Biochemist: The target is a biotin/lipoyl-binding carrier protein from Pseudomonadota: MVKIDVKTEITGNVWKIEKAVGDTVGEDDTILILESMKMEIPVMAPEEGTIVEILVAEGDTVTEGTVVARIEV

The starting antibody Fv, numbered sequentially along each chain, is: VH: QVQLQESGAEVMKPGASVKISCKATGYTFTDYLIEWMKQRPGGGLEYIGEIDPENGETYYNEKFKGKATFTADTSSNTAYMQLSSLTSEDSAVYYCARLLRDDEYWGQGTTLTVSS VL: DIELTQSPATLSVTPGDSVSLSCRASQSNAENQHWYQQKSHEPPRLLIKYATELDSGIPSRFSGSGSGTDFTLSINSVETEDFGMYFCGQRKGLLLTFGGGTKLEIK

Folding the sequences together gives this model.
Amino acid sequence: MVKIDVKTEITGNVWKIEKAVGDTVGEDDTILILESMKMEIPVMAPEEGTIVEILVAEGDTVTEGTVVARIEV
Amino acid sequence: QVQLQESGAEVMKPGASVKISCKATGYTFTDYLIEWMKQRPGGGLEYIGEIDPENGETYYNEKFKGKATFTADTSSNTAYMQLSSLTSEDSAVYYCARLLRDDEYWGQGTTLTVSS
Amino acid sequence: DIELTQSPATLSVTPGDSVSLSCRASQSNAENQHWYQQKSHEPPRLLIKYATELDSGIPSRFSGSGSGTDFTLSINSVETEDFGMYFCGQRKGLLLTFGGGTKLEIK
């Protein structure tokens, strides 16, 4: 069993968390949405797996490269 | 009706700087981003980046960092793009646009020619 | 970074033909992919947003399909007004990337 970090690619505010710990996801499923520069930017699963951690809350500010979730594959 | 009006064509020498304007009418200027694109001869389109006129925040395509600088003047509803250290590689048509969310609107384009 | 490869570079067709234009992305991006038309001396015009949604006022002979990395613009029965350049675009994060374009020209 391998845990994979889900990282942000930009700085932004966590606008909405779409998934919960225990949810299964496929590649490119949206886990949470950031807001940056009036845009809604999905943070997506890099591959199929099960979410084992959500490390942020709605309203948090995150910087580029922040681990926001972990998936077990 | 939404309109983006760009400044007129420019002919510049290598090493100079130029500032292209994009005047917005028909909507609340601070509610939407202004995005900038480059189109070289041969038709290729490149995204340069964007500015939020509400707070002055900018985002630049890495390729254009140090080349392009965006500003916005909310008193005149005008966005600006400055291009520095011009070379022949900068010769292109430059568009401002209001993309995303609602209908898209593009300026008419500003032709920049850089020649010795 | 996403790279978009459009093919073919040029399509020569007769009005009434049906055509398909291809756009291949180097990375999957949840259908944040769009199609633009550009006629001579005009700015680009949005045709299809989010891979499949026809923009307001675009004729129904245009359609978009595909997902993941492979996207297609279809024009059913090309009309003379359709000749010009077609670009695909894709946004990932804040960055917008364009394909190299396909020229649709009269045979």

Where do they meet?

Structural biologist: Around the target's Met37–Lys38 loop and its flanking strands. Heavy Leu33 and light Leu94 lie against Met37 and Met39. Heavy Asp52 and Glu54 form salt bridges with Lys38, and light Lys92 with Glu9. All structures and binding changes here are computed, not measured. Residues labelled heavy or light are the antibody's; the rest are the target's.

Biochemist: Is binding lost with heavy Arg101 to Leu, light Asn29 to Gly and light Glu31 to Ser?

Structural biologist: No, it's predicted to be preserved, and the start remains the parent. Heavy 101, in CDR-H3, gives up a hydrogen bond to the Lys38 backbone, which appears dispensable. The light positions had little contact to lose.

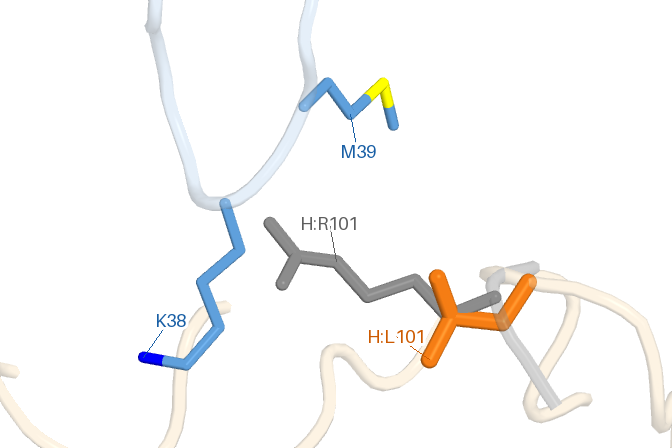
Heavy Arg101 to Leu near Lys38 and Met39, with the old side chain gray, the new orange and target residues blue. These views use one predicted model apiece and draw its polar contacts as dashes; the text follows the consensus of the predictions, so the two can differ.

Biochemist: What would you expect from heavy Tyr32 to Ser, heavy Tyr59 to Asn, light Ser28 to Asp and light Ala30 to Gly?

Structural biologist: Probably much weaker binding, with no reliable placement. Light Ser28, in CDR-L1, hydrogen-bonds to Asp28, which might repel an aspartate. The other three only graze the target.

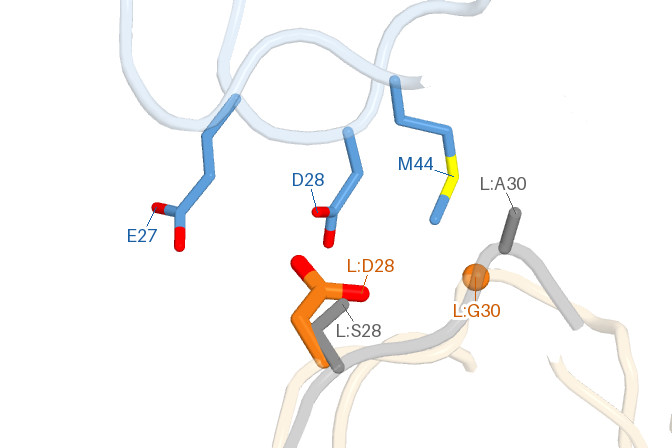
Light Ser28 to Asp and Ala30 to Gly, overlaid on the parent's pose near Glu27, Asp28 and Met44.

Biochemist: Do heavy Leu100 to Ile, light Ala30 to Arg, light Gln33 to Arg and light Gly93 to Leu improve binding?

Structural biologist: No, a predicted regression. Heavy Leu100 rests on Met39 in the parent, and the small light residues 30 and 93 skim the target. Added bulk might interfere, but the pose is too uncertain to say.

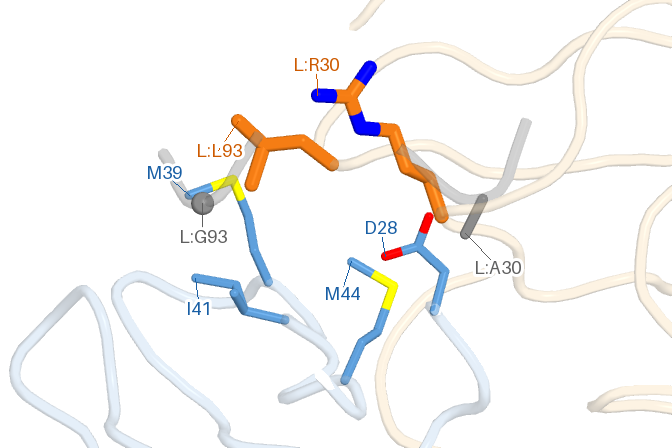
Light Ala30 to Arg and Gly93 to Leu near Asp28, Met39, Ile41 and Met44.

Biochemist: After heavy Glu50 to Pro, light Asn29 to Gly and light Tyr50 to His, how well does it bind?

Structural biologist: Probably better, and this becomes the parent. In CDR-H2, heavy Glu50 lay against Met37 alone; proline reaches Met39 too. A nonpolar ring plausibly suits methionines better than a charge does. Neither new light residue makes steady contact, and heavy Arg101 loses its hydrogen bond.

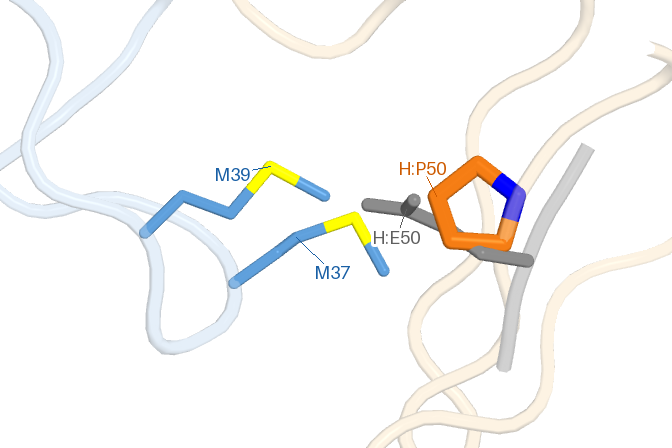
Heavy Glu50 to Pro beside Met37 and Met39.

Biochemist: Is binding lost with heavy Glu57 to Val and light Leu94 to Gly?

Structural biologist: Yes, predicted binding declines sharply, and the pose becomes uncertain. Heavy Glu57 leans on Met37, while light Leu94, in CDR-L3, nestles among Ser36, Met37, Met39 and Ile41. Glycine would leave that largely hydrophobic space empty.

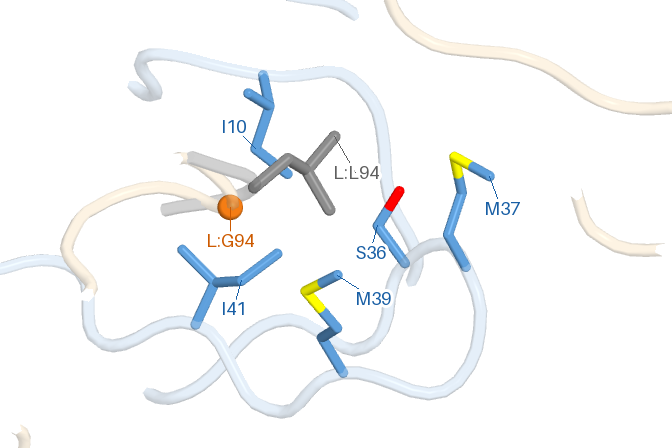
Light Leu94 to Gly, overlaid on the parent's pose near Ile10, Ser36, Met37, Met39 and Ile41.

Biochemist: What should heavy Glu57 to Ile and light Leu94 to Tyr do?

Structural biologist: Probably weaken binding greatly, again without a dependable pose. Tyrosine may be too big for leucine's niche, though both variants also remove heavy Glu57 from Met37.

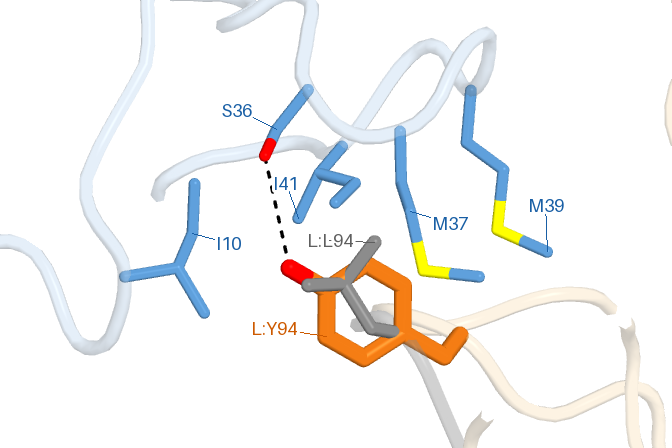
Light Leu94 to Tyr near Ile10, Ser36, Met37, Met39 and Ile41.

Biochemist: Are heavy Pro50 to Glu, heavy Glu57 to Gly, light Thr52 to Asn and light Gly93 to Leu an improvement?

Structural biologist: No, a regression is predicted. Heavy 50 loses Met39, and heavy 57 now only brushes Met37. Those losses may outweigh light Leu93's new contact with Glu9. Light 52 stays clear of the target.

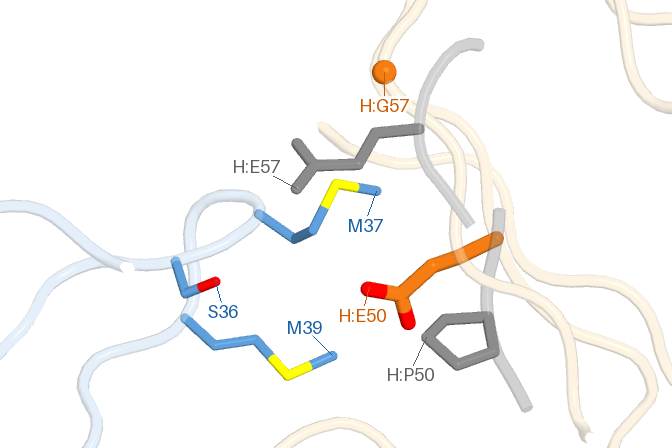
Heavy Pro50 to Glu and Glu57 to Gly near Ser36, Met37 and Met39.

Biochemist: With heavy Asp31 to Trp, and heavy Leu33, Glu57 and Thr58 each to Met, how does it fare?

Structural biologist: Probably far less well, with no trustworthy placement. Heavy Leu33, in CDR-H1, spans Met37, Lys38 and Met39, and the other three border that loop. Reshaping so much may spoil the fit.

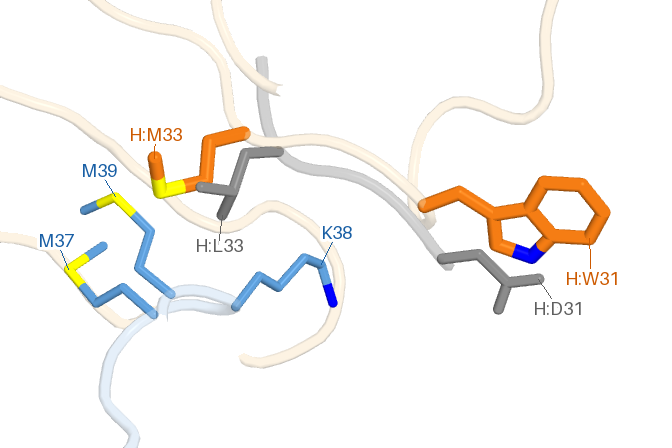
Heavy Leu33 to Met and Asp31 to Trp near Met37, Lys38 and Met39.

Biochemist: Is binding lost with light Asn32 to Gln and light Gly93 to Leu?

Structural biologist: No, a gain is predicted, giving a new parent. Where glycine grazed Met39 and Ile41, leucine settles against Glu9 and Ile10, plausibly burying more nonpolar surface. The longer glutamine just reaches Pro42, while light Leu94 lets go of Ile41. Light Leu93's earlier setbacks may reflect its companion changes.

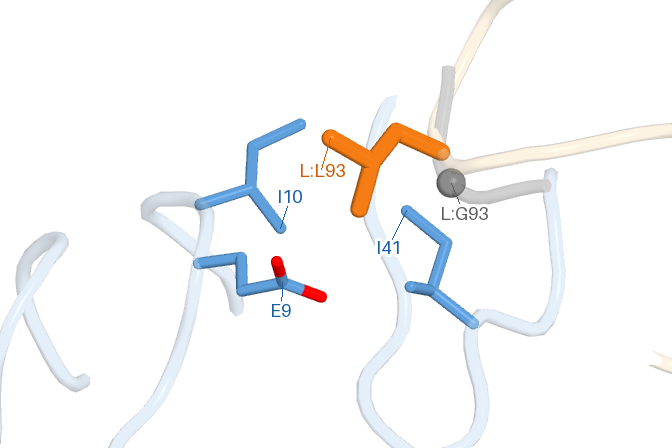
Light Gly93 to Leu near Glu9, Ile10 and Ile41.

Biochemist: What do you expect of heavy Asp31 to Lys, heavy Ile51 to Met, light Gln32 to Glu and light Leu94 to Met?

Structural biologist: Probably weaker binding. Light Met94 keeps Ser36, Met37 and Met39 but misses Ile10, which leucine reaches in this parent, so a branched tip may matter. The other contacts stay marginal.

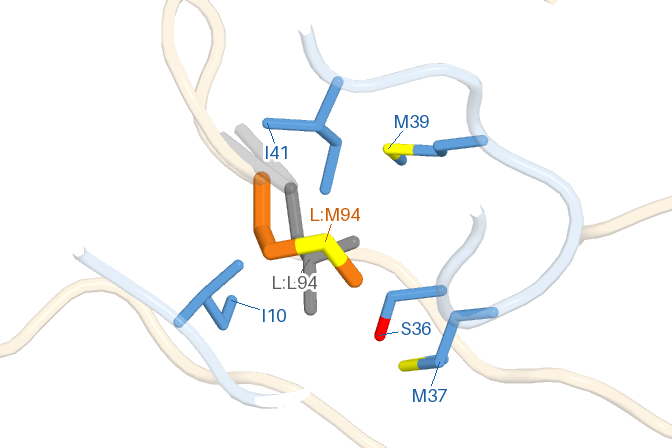
Light Leu94 to Met near Ile10, Ser36, Met37, Met39 and Ile41.

Biochemist: Do heavy Asp31 to Trp and light Arg91 to Phe make an improvement?

Structural biologist: No; predicted binding is neither better nor worse, so the parent stays. Heavy 31 still only skims Lys38. Light 91, in CDR-L3, loosens its contact with Met39, apparently at little cost.

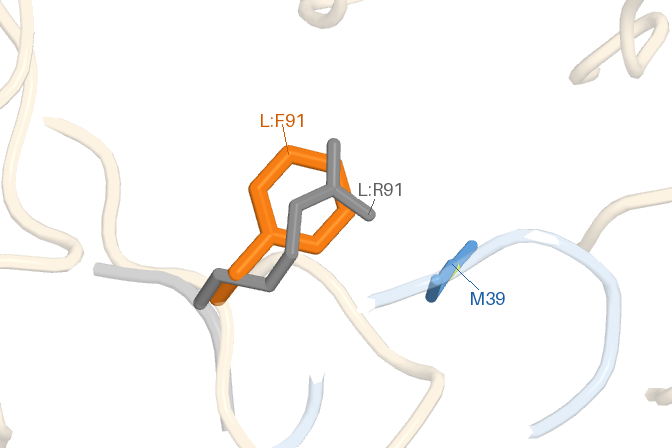
Light Arg91 to Phe beside Met39.

Biochemist: After light Ser28 to Thr and light Leu94 to Thr, how well does it bind?

Structural biologist: Probably far less well. Light 28 loses its hydrogen bond to Asp28. At light 94, the shorter, more polar threonine keeps only Met39, giving up Ile10, Ser36 and Met37, which I suspect costs more.

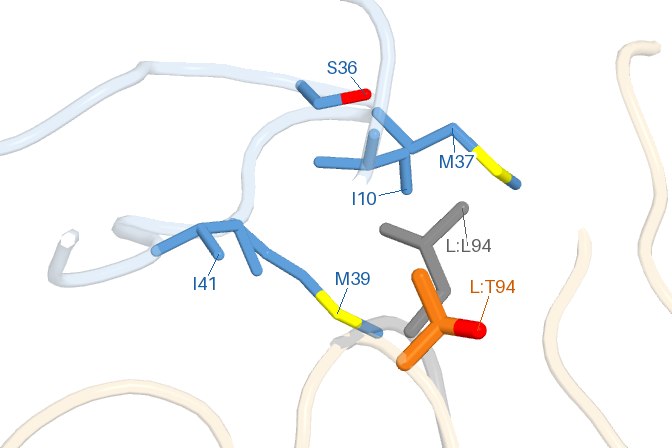
Light Leu94 to Thr near Ile10, Ser36, Met37, Met39 and Ile41.

Biochemist: Is binding lost with heavy Tyr32 to Glu, heavy Leu33 to Ile, heavy Leu100 to Lys and light Glu31 to Ser?

Structural biologist: No, it's predicted to strengthen, and all four carry forward. The contacts don't explain it: heavy 33 keeps Lys38 and Met39 but drops Met37, heavy 100 leaves Met39, and light 31 trades a faint touch on Thr30 for one on Met44. Heavy Glu32 might attract Lys38, but forms no salt bridge.

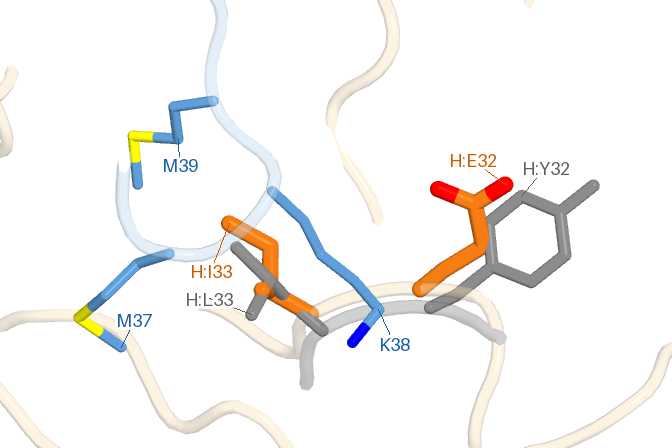
Heavy Leu33 to Ile and Tyr32 to Glu near Met37, Lys38 and Met39.

Biochemist: What would heavy Pro50 to Ile and heavy Thr58 to Trp do to binding?

Structural biologist: Probably nothing, so neither is kept. Heavy Ile50 holds Met37 but not Met39, heavy 58 still just brushes Met37, and light Leu94 loses Ser36. Being nonpolar may matter more at heavy 50 than reaching both methionines.

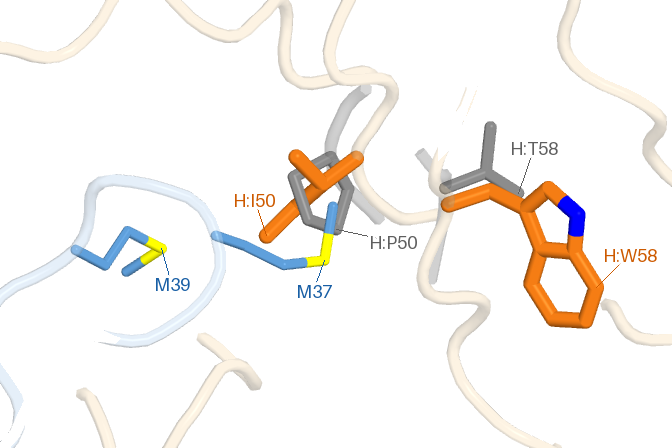
Heavy Pro50 to Ile and Thr58 to Trp near Met37 and Met39.

Biochemist: Do heavy Asp31 to Ser, heavy Glu54 to Arg, light Ser28 to Glu and light Arg91 to Leu improve binding?

Structural biologist: No, a large regression is predicted. Heavy 54 swaps its salt bridge for a positive charge beside Lys38. Light 28 swaps its hydrogen bond for a negative charge beside Glu27 and Asp28. Repulsion likely hurts at both, and light Lys92's bridge to Glu9 also breaks.

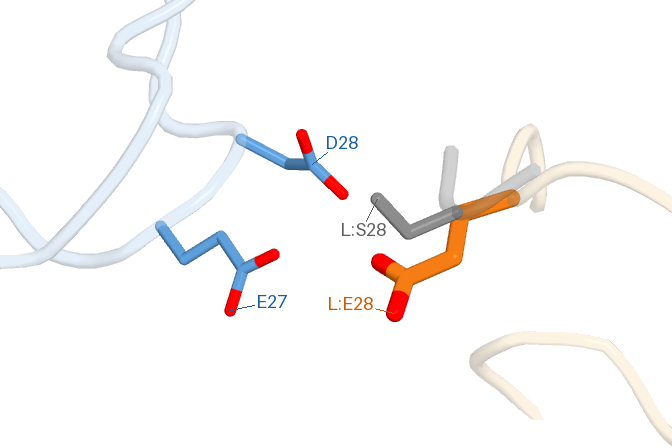
Light Ser28 to Glu beside Glu27 and Asp28.

Biochemist: After heavy Ile33 to Leu and heavy Pro50 to Glu, how is binding?

Structural biologist: Probably much weaker. Heavy 33 trades Met39 for Met37, heavy Glu50 hardly meets either, and light Leu94 loses Ser36 and Met37. A charge may unsettle this hydrophobic cluster, despite heavy Lys100's new hydrogen bond to the Lys38 backbone.

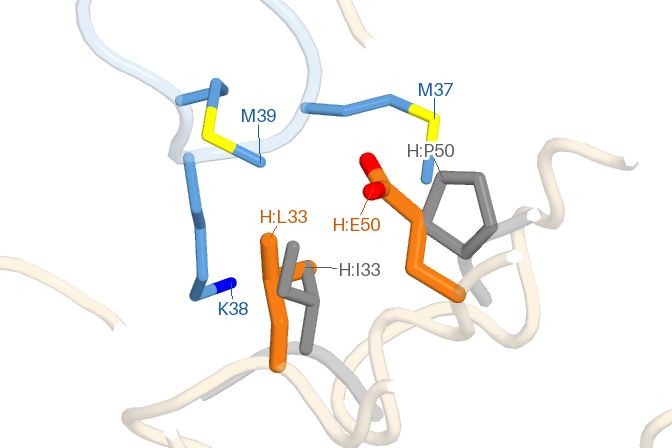
Heavy Ile33 to Leu and Pro50 to Glu near Met37, Lys38 and Met39.

Biochemist: Is binding lost with heavy Asp31 to Asn, heavy Ile33 to Leu, heavy Tyr59 to Arg and light Ser28 to Gly?

Structural biologist: No, it's predicted to hold, and the parent stands. Heavy Leu33 adds Met37 while keeping Lys38 and Met39, which points to heavy Glu50 as the previous variant's problem. Light Gly28 forfeits the Asp28 hydrogen bond, apparently cheaply. Heavy 31 and 59 remain peripheral.

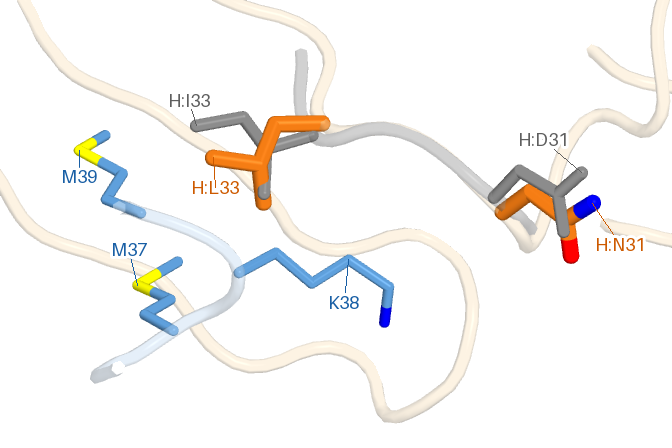
Heavy Ile33 to Leu and Asp31 to Asn near Met37, Lys38 and Met39.

Biochemist: Which design comes out best?

Structural biologist: The current parent, confidently placed and predicted to bind far better than the start. It carries heavy Glu32, Ile33, Pro50 and Lys100, and light Gly29, Ser31, Gln32, His50 and Leu93: VH: QVQLQESGAEVMKPGASVKISCKATGYTFTDEIIEWMKQRPGGGLEYIGPIDPENGETYYNEKFKGKATFTADTSSNTAYMQLSSLTSEDSAVYYCARLKRDDEYWGQGTTLTVSS VL: DIELTQSPATLSVTPGDSVSLSCRASQSGASQQHWYQQKSHEPPRLLIKHATELDSGIPSRFSGSGSGTDFTLSINSVETEDFGMYFCGQRKLLLLTFGGGTKLEIK

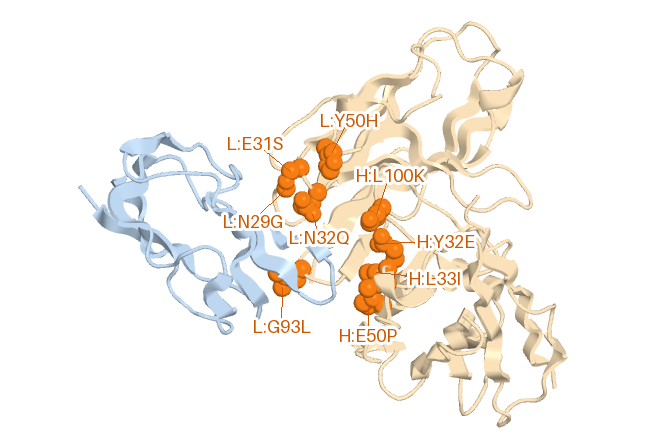
The final complex, with the target pale blue, the antibody pale orange and side chains differing from the start as orange spheres.

Biochemist: So what does this target want?

Structural biologist: The predictions favor well-fitted nonpolar side chains around Met37 and Met39: leucine at light 94, isoleucine or leucine at heavy 33, and proline or isoleucine at heavy 50. Light Leu93 extends the interface over Glu9 and Ile10, light Gln32 rests on Pro42, and heavy Glu57 on Met37. Complementary charges surround this, with heavy Asp52 and Glu54 at Lys38 and light Lys92 at Glu9.

They disfavor glutamate at heavy 50, a positive charge at heavy 54 and acids at light 28, where small, neutral serine or glycine fits. Every variant replacing light Leu94 or heavy Glu57 is predicted to bind worse. Since changes always come in groups, these single-position preferences remain inferences.